# Antibody variants against inosine-5'-monophosphate dehydrogenase

The target is inosine-5'-monophosphate dehydrogenase, represented by this sequence: MARRIADVMTRRVVYLPADTPLDEAAQAMRDQGIGDVVVTQGPAVSGIVTDRDIVVRAVAEGLAPAKTTLGAIATRELIMIEESATVEEAVQAMRSRAVRRLVVCDAERNAVGLLSLSDIALLPLPSAA

The starting binder is an antibody Fv: VH: QVQLVQSGAEVKKPGSSVKVSCKASGGTFRYYIFNWVRQAPGQGLEWMGGIIPYSGTANYAQKFQGRVTITADKSTSTAYMELSSLRSEDTAVYYCARSPLFLNDYGSELDVWGQGTTVTVSS VL: QSVLTQPPSASGTPGQRVTISCSGSSSNIGRSLVNWYQQLPGTAPKLLIYDDNERPSGVPDRFSGSKSGTSASLAISGLQSEDEADYYCAAWDSSLSALVFGGGIKLTVL

Predicted starting complex, target first:
């Protein structure tokens, strides 16, 4: 049975402006129990930052979190997929576009979720036919 | 750890204004939505409006449009709600409450609440 | 006239499971995440459930939320006397451009 990405995606899509300091972003992640934020430039989505990105791209580089912004470390290539798509279609999109995350949108192209390879890896194997 | 502390109770006469403050501590201020919700005696919760301190953008419930002004002072991490032309039916407890910035949800997750400010309007 | 409809009251005995309903529309519950608030007597409301079915830290797992179409439900299993409170559902309404609450439901533990 084909699972829809709406059933497995992360629905909590918190955003922060690109000029947000990383220490404030990390506080928001802790306080809200989230590992990802969408980064905005004005009204537009401009990237994604994970808690892993803060560790790898800032802490590991010796950057001061209070003086480094989300925009400085954000993953900027965002690929969108509709929530009605199947998990198989999402995997194909990630592979063909060489991305690990998709922004999930509704029919009106509003961002309604995030889908990662981690979300897919938690699914039961489809071999039980 | 995050707290919202509101100003004290107010007794007001009809026709006057009240300004209630809400100071945030223990967390960040400018990258959230700060909402105002009131509760008349024995009644339910009623959203009045909210503000994003980062941009200064305020949004108001239609019922209060023209009588309510919501502002924020980033330097003191304090949000304000001012209600003018007070009437007896404005007697209520006024709460501030914080929400994360959601792309598809403009302030419905009120994760931290202030203690409330009782405003009594009596003639 | 709350935009979201809740029954005015519910009751149960300690240890029972109680389900509290909330009905809305396609402009609110049907497209927006639902949150639930608990208000103990004389206190400010407290976030109880967010994102339709998630619990904040410190909320016992006997509280659970669910959503189907334009209706949401809060379930309380293993009912305890301290669960006696008012419960509100809430969601963003895109047509009103407003945060809307249910009228609240008074839960009595007998």
């Amino acid at each position: 049975m084909a699972r829809r990405i709406a059933d497995v995606m992360t629905r909590r899509v918190v955003y922060l402006p690109a000029d947000t300091p990383l220490d404030e972003a990390a506080q928001a992640m802790r306080d809200q129990g989230i590992g990802d934020v969408v980064v905005t430039q004005g009204p537009a989505v401009s990237g994604i930052v994970t808690d892993r990105d803060i560790v790898v791209r800032a802490v590991a580089e010796g950057l001061a979190p209070a003086k480094t912004t989300l925009g400085a470390i954000a993953t900027r290539e965002l690929i969108m997929i509709e929530e009605s798509a199947t998990v198989e279609e999402a995997v194909q999109a990630m592979r063909s576009r060489a991305v690990r995350r998709l922004v999930v949108c509704d029919a009106e192209r509003n961002a309604v979720g995030l889908l990662s390879l981690s979300d897919i890896a938690l699914l039961p194997l489809p071999s039980a036919a | 750890q995050v707290q919202l502390v509101q100003s004290g109770a107010e007794v007001k006469k009809p026709g006057s204004s009240v300004k209630v403050s809400c100071k945030a501590s223990g967390g960040t201020f400018r990258y959230y939505i700060f909402n105002w919700v009131r509760q008349a005696p024995g009644q339910g919760l009623e959203w009045m409006g909210g503000i994003i301190p980062y941009s200064g953008t305020a949004n108001y419930a239609q019922k209060f449009q023209g009588r309510v002004t919501i502002t924020a002072d980033k330097s003191t991490s304090t949000a304000y709600m001012e209600l003018s032309s007070l009437r007896s039916e404005d007697t209520a407890v006024y709460y501030c409450a914080r929400s994360p910035l959601f792309l598809n949800d403009y302030g419905s997750e009120l994760d931290v609440w202030g203690q409330g400010t009782t405003v009594t309007v009596s003639s | 006239q709350s935009v979201l409809t809740q029954p005015p009251s519910a009751s149960g005995t300690p240890g029972q499971r109680v389900t509290i309903s909330c009905s809305g529309s396609s402009s609110n519950i049907g497209r927006s995440l639902v949150n639930w608030y608990q208000q103990l007597p004389g206190t400010a409301p407290k976030l109880l459930i967010y994102d339709d079915n998630e619990r904040p830290s410190g909320v016992p797992d006997r509280f659970s939320g669910s959503k189907s179409g334009t209706s949401a439900s809060l379930a309380i299993s293993g009912l305890q006397s301290e669960d006696e409170a008012d419960y509100y559902c809430a969601a963003w309404d895109s047509s009103l451009s407003a945060l809307v609450f249910g009228g609240g439901i008074k839960l009595t533990v007998l």

The site centres on target residues Arg11 to Pro21, a short strand flanked by loops, with Glu24, Gln32 and Ala111 nearby. Heavy Leu101 and Leu103, in CDR-H3, form backbone hydrogen bonds with target Tyr15 and Val13. Heavy Tyr31 and Tyr54 lie against target Pro17, while heavy Glu109 and light Asp51 form salt bridges with target Arg12.

Numbering runs sequentially along each chain, and binder residues are marked heavy or light. Every structure and effect here is computed, and none is measured. Each mutant is built on and compared with the reference, the best design so far.

## The rim at CDR-L1 and CDR-H2

Light Arg31 only grazes target Glu108. What does light R31Y do?

Result: It is predicted to impair binding, so the starting design remains the reference. The mutant cannot be placed reliably on the target, leaving the cause unclear.

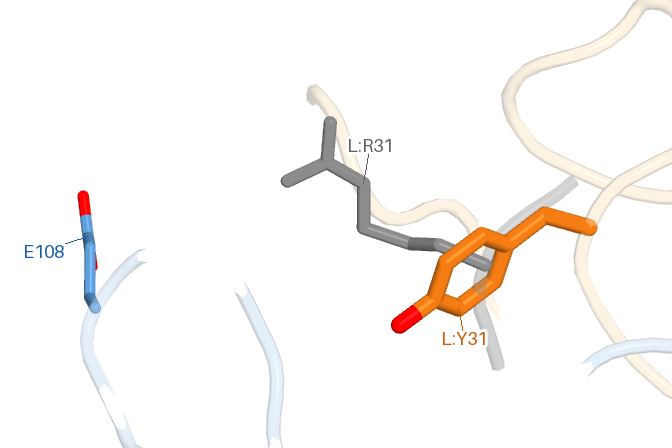
Light R31Y is shown near target Glu108, with the old side chain gray, the new one orange and the target blue. Dashes in these pictures mark polar contacts in a single prediction; the text counts only contacts that most of the models share.

Heavy Ser55 has no stable contact with the target. Does heavy S55D matter?

Result: Predicted affinity increases greatly, and S55D enters the reference. Heavy Asp55 makes no stable contact either, and heavy Leu103 loses its packing against target Val45. The contacts do not explain the gain.

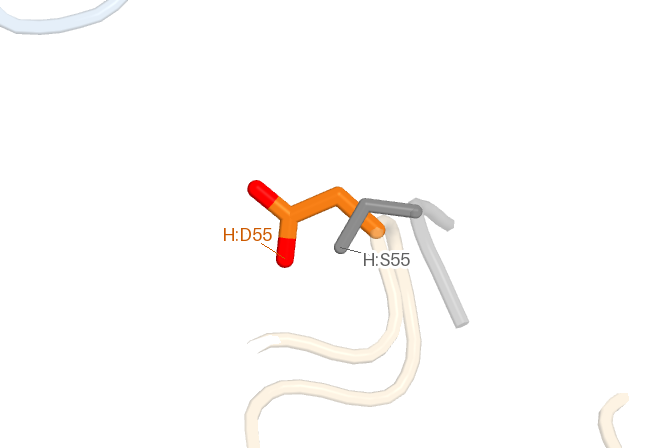
Heavy S55D is shown, with no target residue close enough to draw.

## CDR-H3 along target Arg12 to Tyr15

Heavy Leu101 rests against target Tyr15, and their backbones share a hydrogen bond. How does heavy L101F fare?

Result: It is expected to hurt badly and is dropped. No dependable pose emerges, but a bulky ring may fit poorly where two backbones must approach closely.

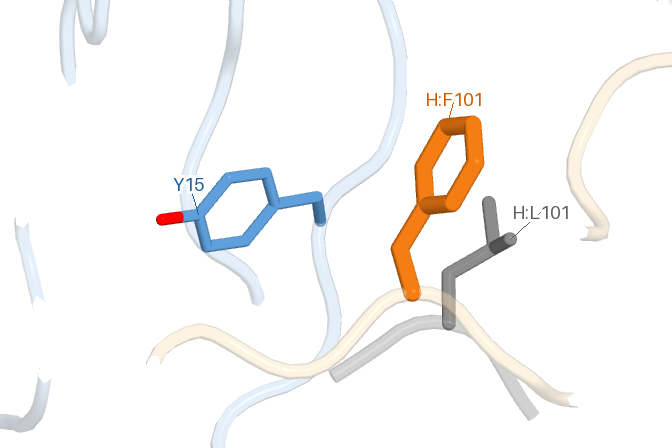
Heavy L101F is shown beside target Tyr15.

Heavy Phe102 lies against target Arg12 and Val14. What follows from heavy F102L?

Result: The edit is predicted to improve binding greatly and joins S55D in the reference. Leucine keeps the Val14 contact without touching Arg12, and heavy Leu103 leaves target Val38. A compact aliphatic side chain may suit the small hydrophobic surface of Val14 better than a ring does.

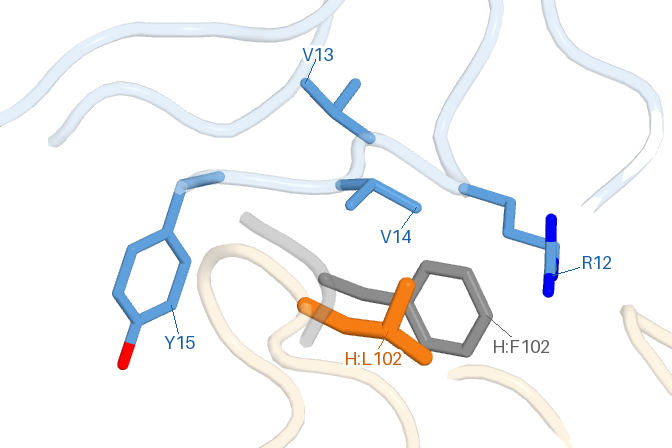
Heavy F102L is shown with target Arg12, Val13, Val14 and Tyr15.

Heavy Glu109 forms a salt bridge with target Arg12. What happens with heavy E109P?

Result: Predicted affinity decreases sharply, and the reference stands. Proline only brushes Arg12, which loses its packing with light Tyr50 but regains a salt bridge with light Asp51. Added packing at target Gln32 and Val38 does not compensate. Losing the glutamate's charge is a likely cause, and proline may also strain the loop.

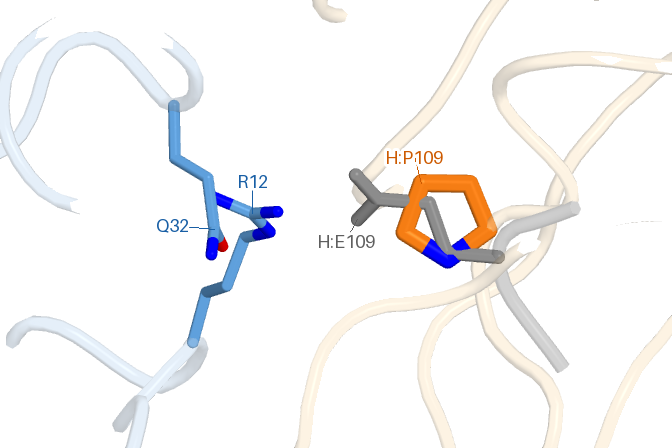
Heavy E109P is shown with target Arg12 and Gln32.

Heavy Pro100 sits against target Gln32, near that same heavy Glu109 salt bridge. What does heavy P100S/E109Q do?

Result: The pair is predicted to impair binding severely and is not kept. Serine hydrogen-bonds to target Arg12 and Gln32, and glutamine to Arg12. Heavy Arg30 gains a salt bridge with target Glu24, while light Tyr50 again leaves Arg12. Neutral hydrogen bonds seem a poor substitute for the charge pair, though losing proline's rigidity could also contribute.

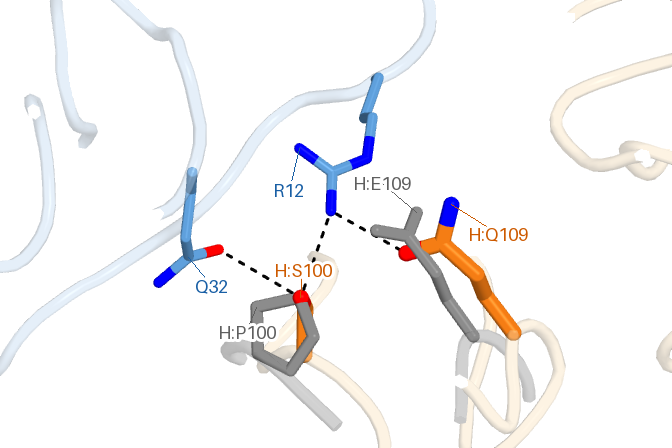
Heavy P100S/E109Q is shown with target Arg12 and Gln32.

## CDR-H2 and CDR-H1

Heavy Tyr54 covers target Pro17 and Asp19 and hydrogen-bonds to the latter. How does heavy Y54L compare?

Result: A large decrease in predicted affinity keeps tyrosine in place. Leucine still touches Pro17 but loses Asp19. Although heavy Arg30 and Leu103 gain contacts elsewhere, this spot appears to favor a flat ring carrying a hydrogen-bond donor.

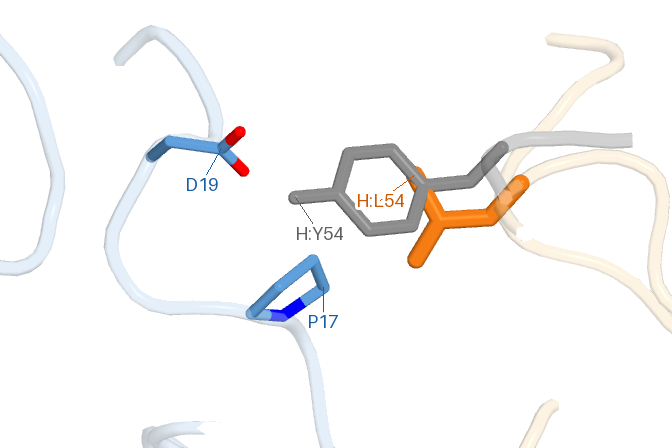
Heavy Y54L is shown with target Pro17 and Asp19.

Neighbouring heavy Pro53 makes no lasting target contact. What is the effect of heavy P53A?

Result: Predicted affinity is about the same, so the reference keeps proline. Alanine also stays clear of the target, suggesting that the loop can hold its shape without the proline ring.

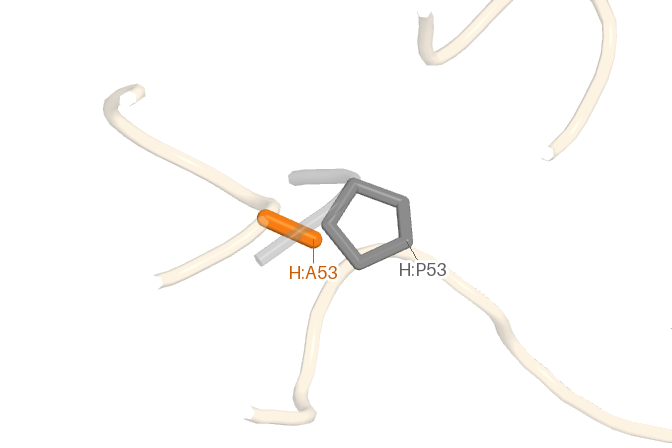
Heavy P53A is shown, with no target residue near enough to include.

Heavy Gly27 has no regular target partner, while heavy Tyr32 hydrogen-bonds to target Gln32. What comes of heavy G27D/Y32L?

Result: Binding is expected to change little, and neither edit is retained. Neither new residue engages the target. The lost hydrogen bond is probably worth little, unless the edits offset each other.

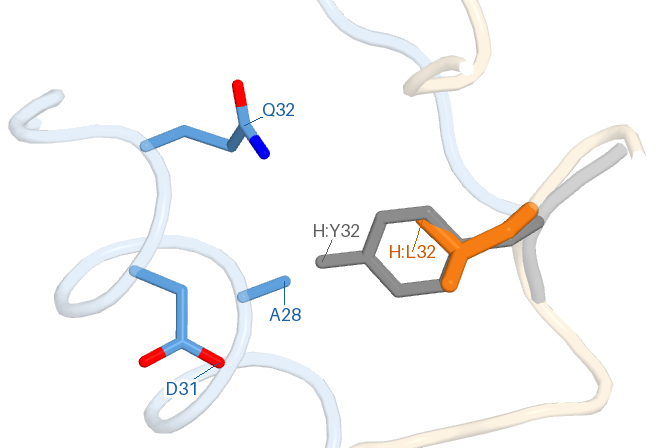
Heavy Y32L is shown with target Ala28, Asp31 and Gln32.

## The central strand and its flanks

Heavy Leu102 touches target Val14. Heavy Leu103 pairs with the backbone of target Val13 and nestles among Val13, Tyr15 and Ala111. How does heavy L102W/L103V fare?

Result: It is expected to hurt greatly and is discarded. There is no trustworthy pose to inspect. Tryptophan may be too large, consistent with leucine outperforming phenylalanine there, or valine too short to reach its partners.

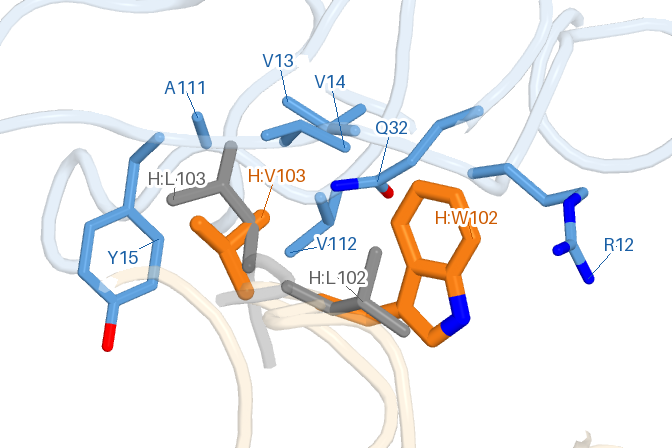
Heavy L102W/L103V is shown with target Arg12 to Tyr15, Ala111 and Val112.

Heavy Asp111 just reaches target Gln32. What does heavy D111E change?

Result: Predicted affinity holds roughly level, and the reference is unchanged. The longer side chain hydrogen-bonds to Gln32, while light Arg31 loses a salt bridge with target Asp106. These changes may cancel, or both may be minor.

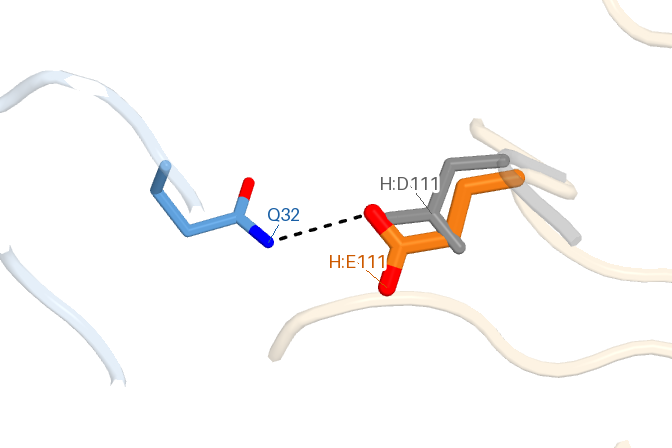
Heavy D111E is shown beside target Gln32.

Light Tyr50, a framework residue, and light Asp51 both lean on target Arg12. What happens with light Y50W/D51S?

Result: The pair is expected neither to help nor to hurt appreciably, and is left out. Both new residues still lie against Arg12. A negative charge at light position 51 therefore seems dispensable in this combination.

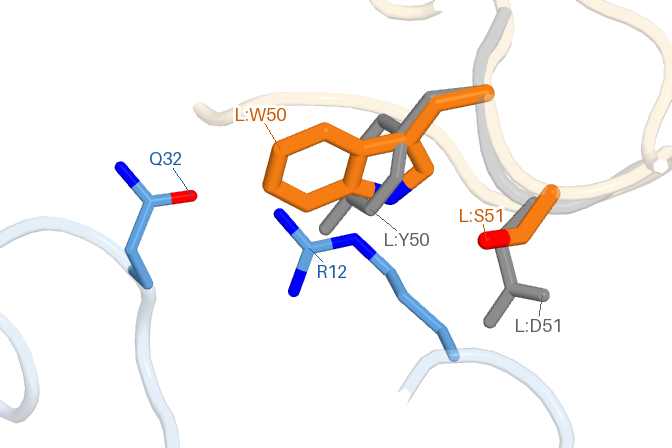
Light Y50W/D51S is shown with target Arg12 and Gln32.

Heavy Thr28 skims target Gln27, and heavy Leu101 holds target Tyr15 through packing and a backbone hydrogen bond. What does heavy T28R/L101I do?

Result: Predicted affinity decreases steeply, so both edits are dropped. The modelled pose is uncertain. Isoleucine branches next to the backbone and might disturb its pairing. That would fit the sensitivity seen with L101F, but the arginine could also be responsible.

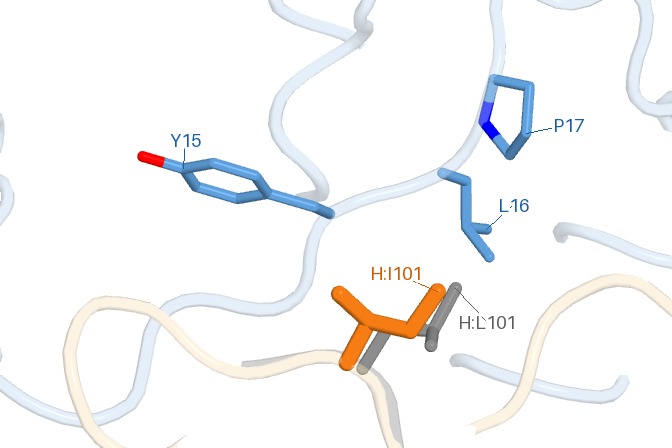
Heavy L101I is shown with target Tyr15, Leu16 and Pro17.

Heavy Ile52 makes glancing contact with target Tyr15. Does heavy I52L make a difference?

Result: Predicted binding hardly moves, and isoleucine stays. Leucine makes no persistent contact, suggesting that the original touch contributes little.

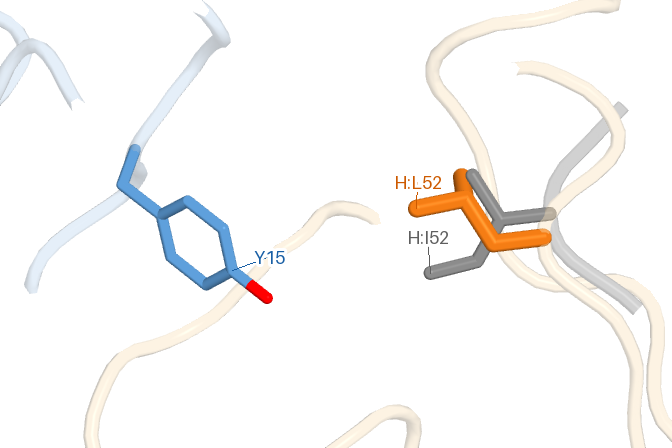
Heavy I52L is shown beside target Tyr15.

Heavy Tyr54 engages target Pro17 and Asp19, and heavy Leu102 meets target Val14. How does heavy Y54R/L102M compare?

Result: This mutant is predicted to impair binding strongly and is set aside. Arginine keeps the Pro17 contact and forms a salt bridge with Asp19, while methionine lies against target Arg12 instead of Val14. Heavy Arg30 and Leu103 also gain contacts. Losing the tyrosine ring, the Val14 packing or both plausibly outweighs these additions.

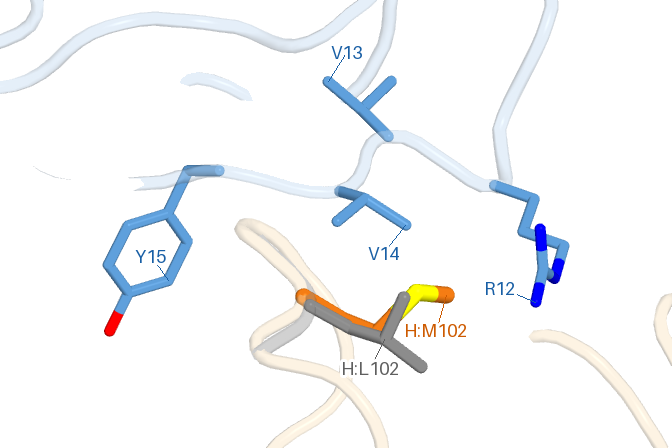
Heavy L102M is shown with target Arg12, Val13, Val14 and Tyr15.

Heavy Ile52 lightly touches target Tyr15, and light Asp51 rests on target Arg12. What follows from heavy I52F/light D51W?

Result: The combination is expected to hurt substantially, and the reference stands. Phenylalanine finds no stable partner, while tryptophan covers target Arg11 and Arg12, both of which light Leu33 loses. Heavy Leu103 gains target Val112. Tryptophan may crowd out its neighbour, although neither edit is tested alone.

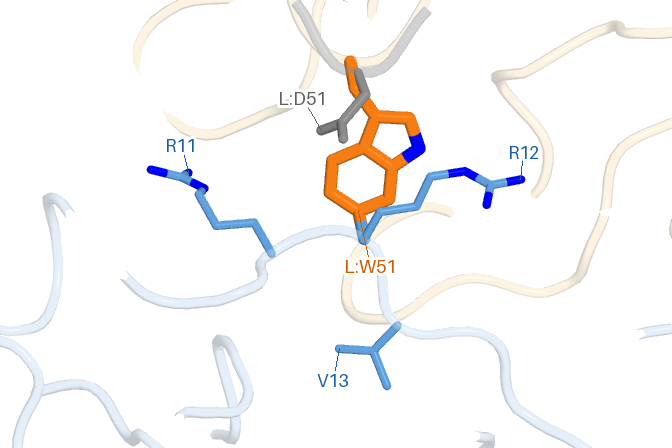
Light D51W is shown with target Arg11, Arg12 and Val13.

Heavy Tyr106 has no consistent target contact, and heavy Asp111 brushes target Gln32. What does heavy Y106F/D111N do?

Result: Predicted affinity increases, and both edits enter the reference. Phenylalanine stays off the target, asparagine still only brushes Gln32, and light Arg31 loses its salt bridge with target Asp106. These contacts do not account for the improvement, and neither edit can be credited separately.

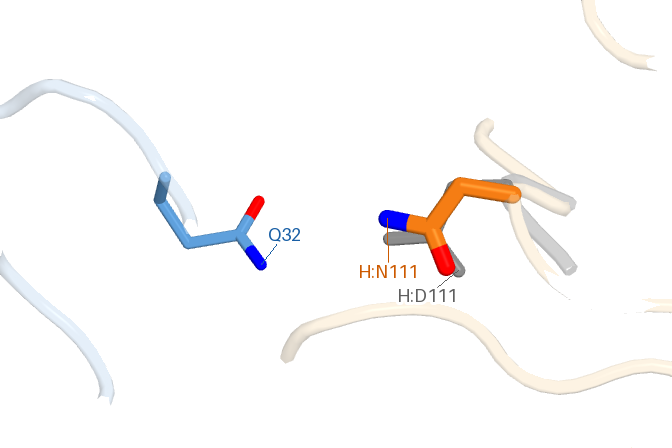
Heavy D111N is shown beside target Gln32.

## The whole interface

The best design carries heavy S55D/F102L/Y106F/D111N. It has a confidently modelled interface and is predicted to bind far better than the start.

Its sequence is: VH: QVQLVQSGAEVKKPGSSVKVSCKASGGTFRYYIFNWVRQAPGQGLEWMGGIIPYDGTANYAQKFQGRVTITADKSTSTAYMELSSLRSEDTAVYYCARSPLLLNDFGSELNVWGQGTTVTVSS VL: QSVLTQPPSASGTPGQRVTISCSGSSSNIGRSLVNWYQQLPGTAPKLLIYDDNERPSGVPDRFSGSKSGTSASLAISGLQSEDEADYYCAAWDSSLSALVFGGGIKLTVL

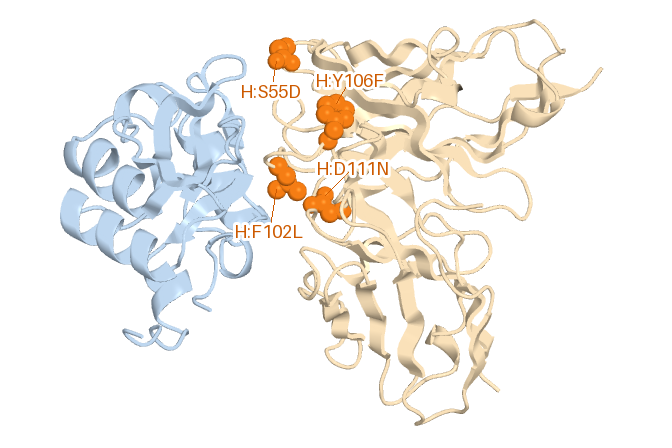
The final complex is shown with the target pale blue, the binder pale orange and the side chains that differ from the start as orange spheres.

The predictions favor a CDR-H3 that pairs with the backbone of target Val13 and Tyr15, with leucines at heavy positions 101 to 103 packing along that stretch. On one side, they favor negatively charged heavy Glu109 facing target Arg12, with light Leu33 and Tyr50 packed around that arginine. On the other, they favor heavy Tyr54, offering a ring to target Pro17 and a hydrogen bond to Asp19. Heavy Tyr31 also packs broadly there, though no mutant tests it.

At the margins, the predictions favor heavy Asp55 and the heavy Phe106/Asn111 pair, for reasons the contacts do not reveal. They argue against aromatic bulk at heavy positions 101 and 102, removing the charge of heavy Glu109, replacing heavy Tyr54 or putting tyrosine at light position 31. Large rings at heavy position 52 and light position 51 together are also disfavored. Extra hydrogen bonds or salt bridges are not expected to make up for disturbing the central contacts.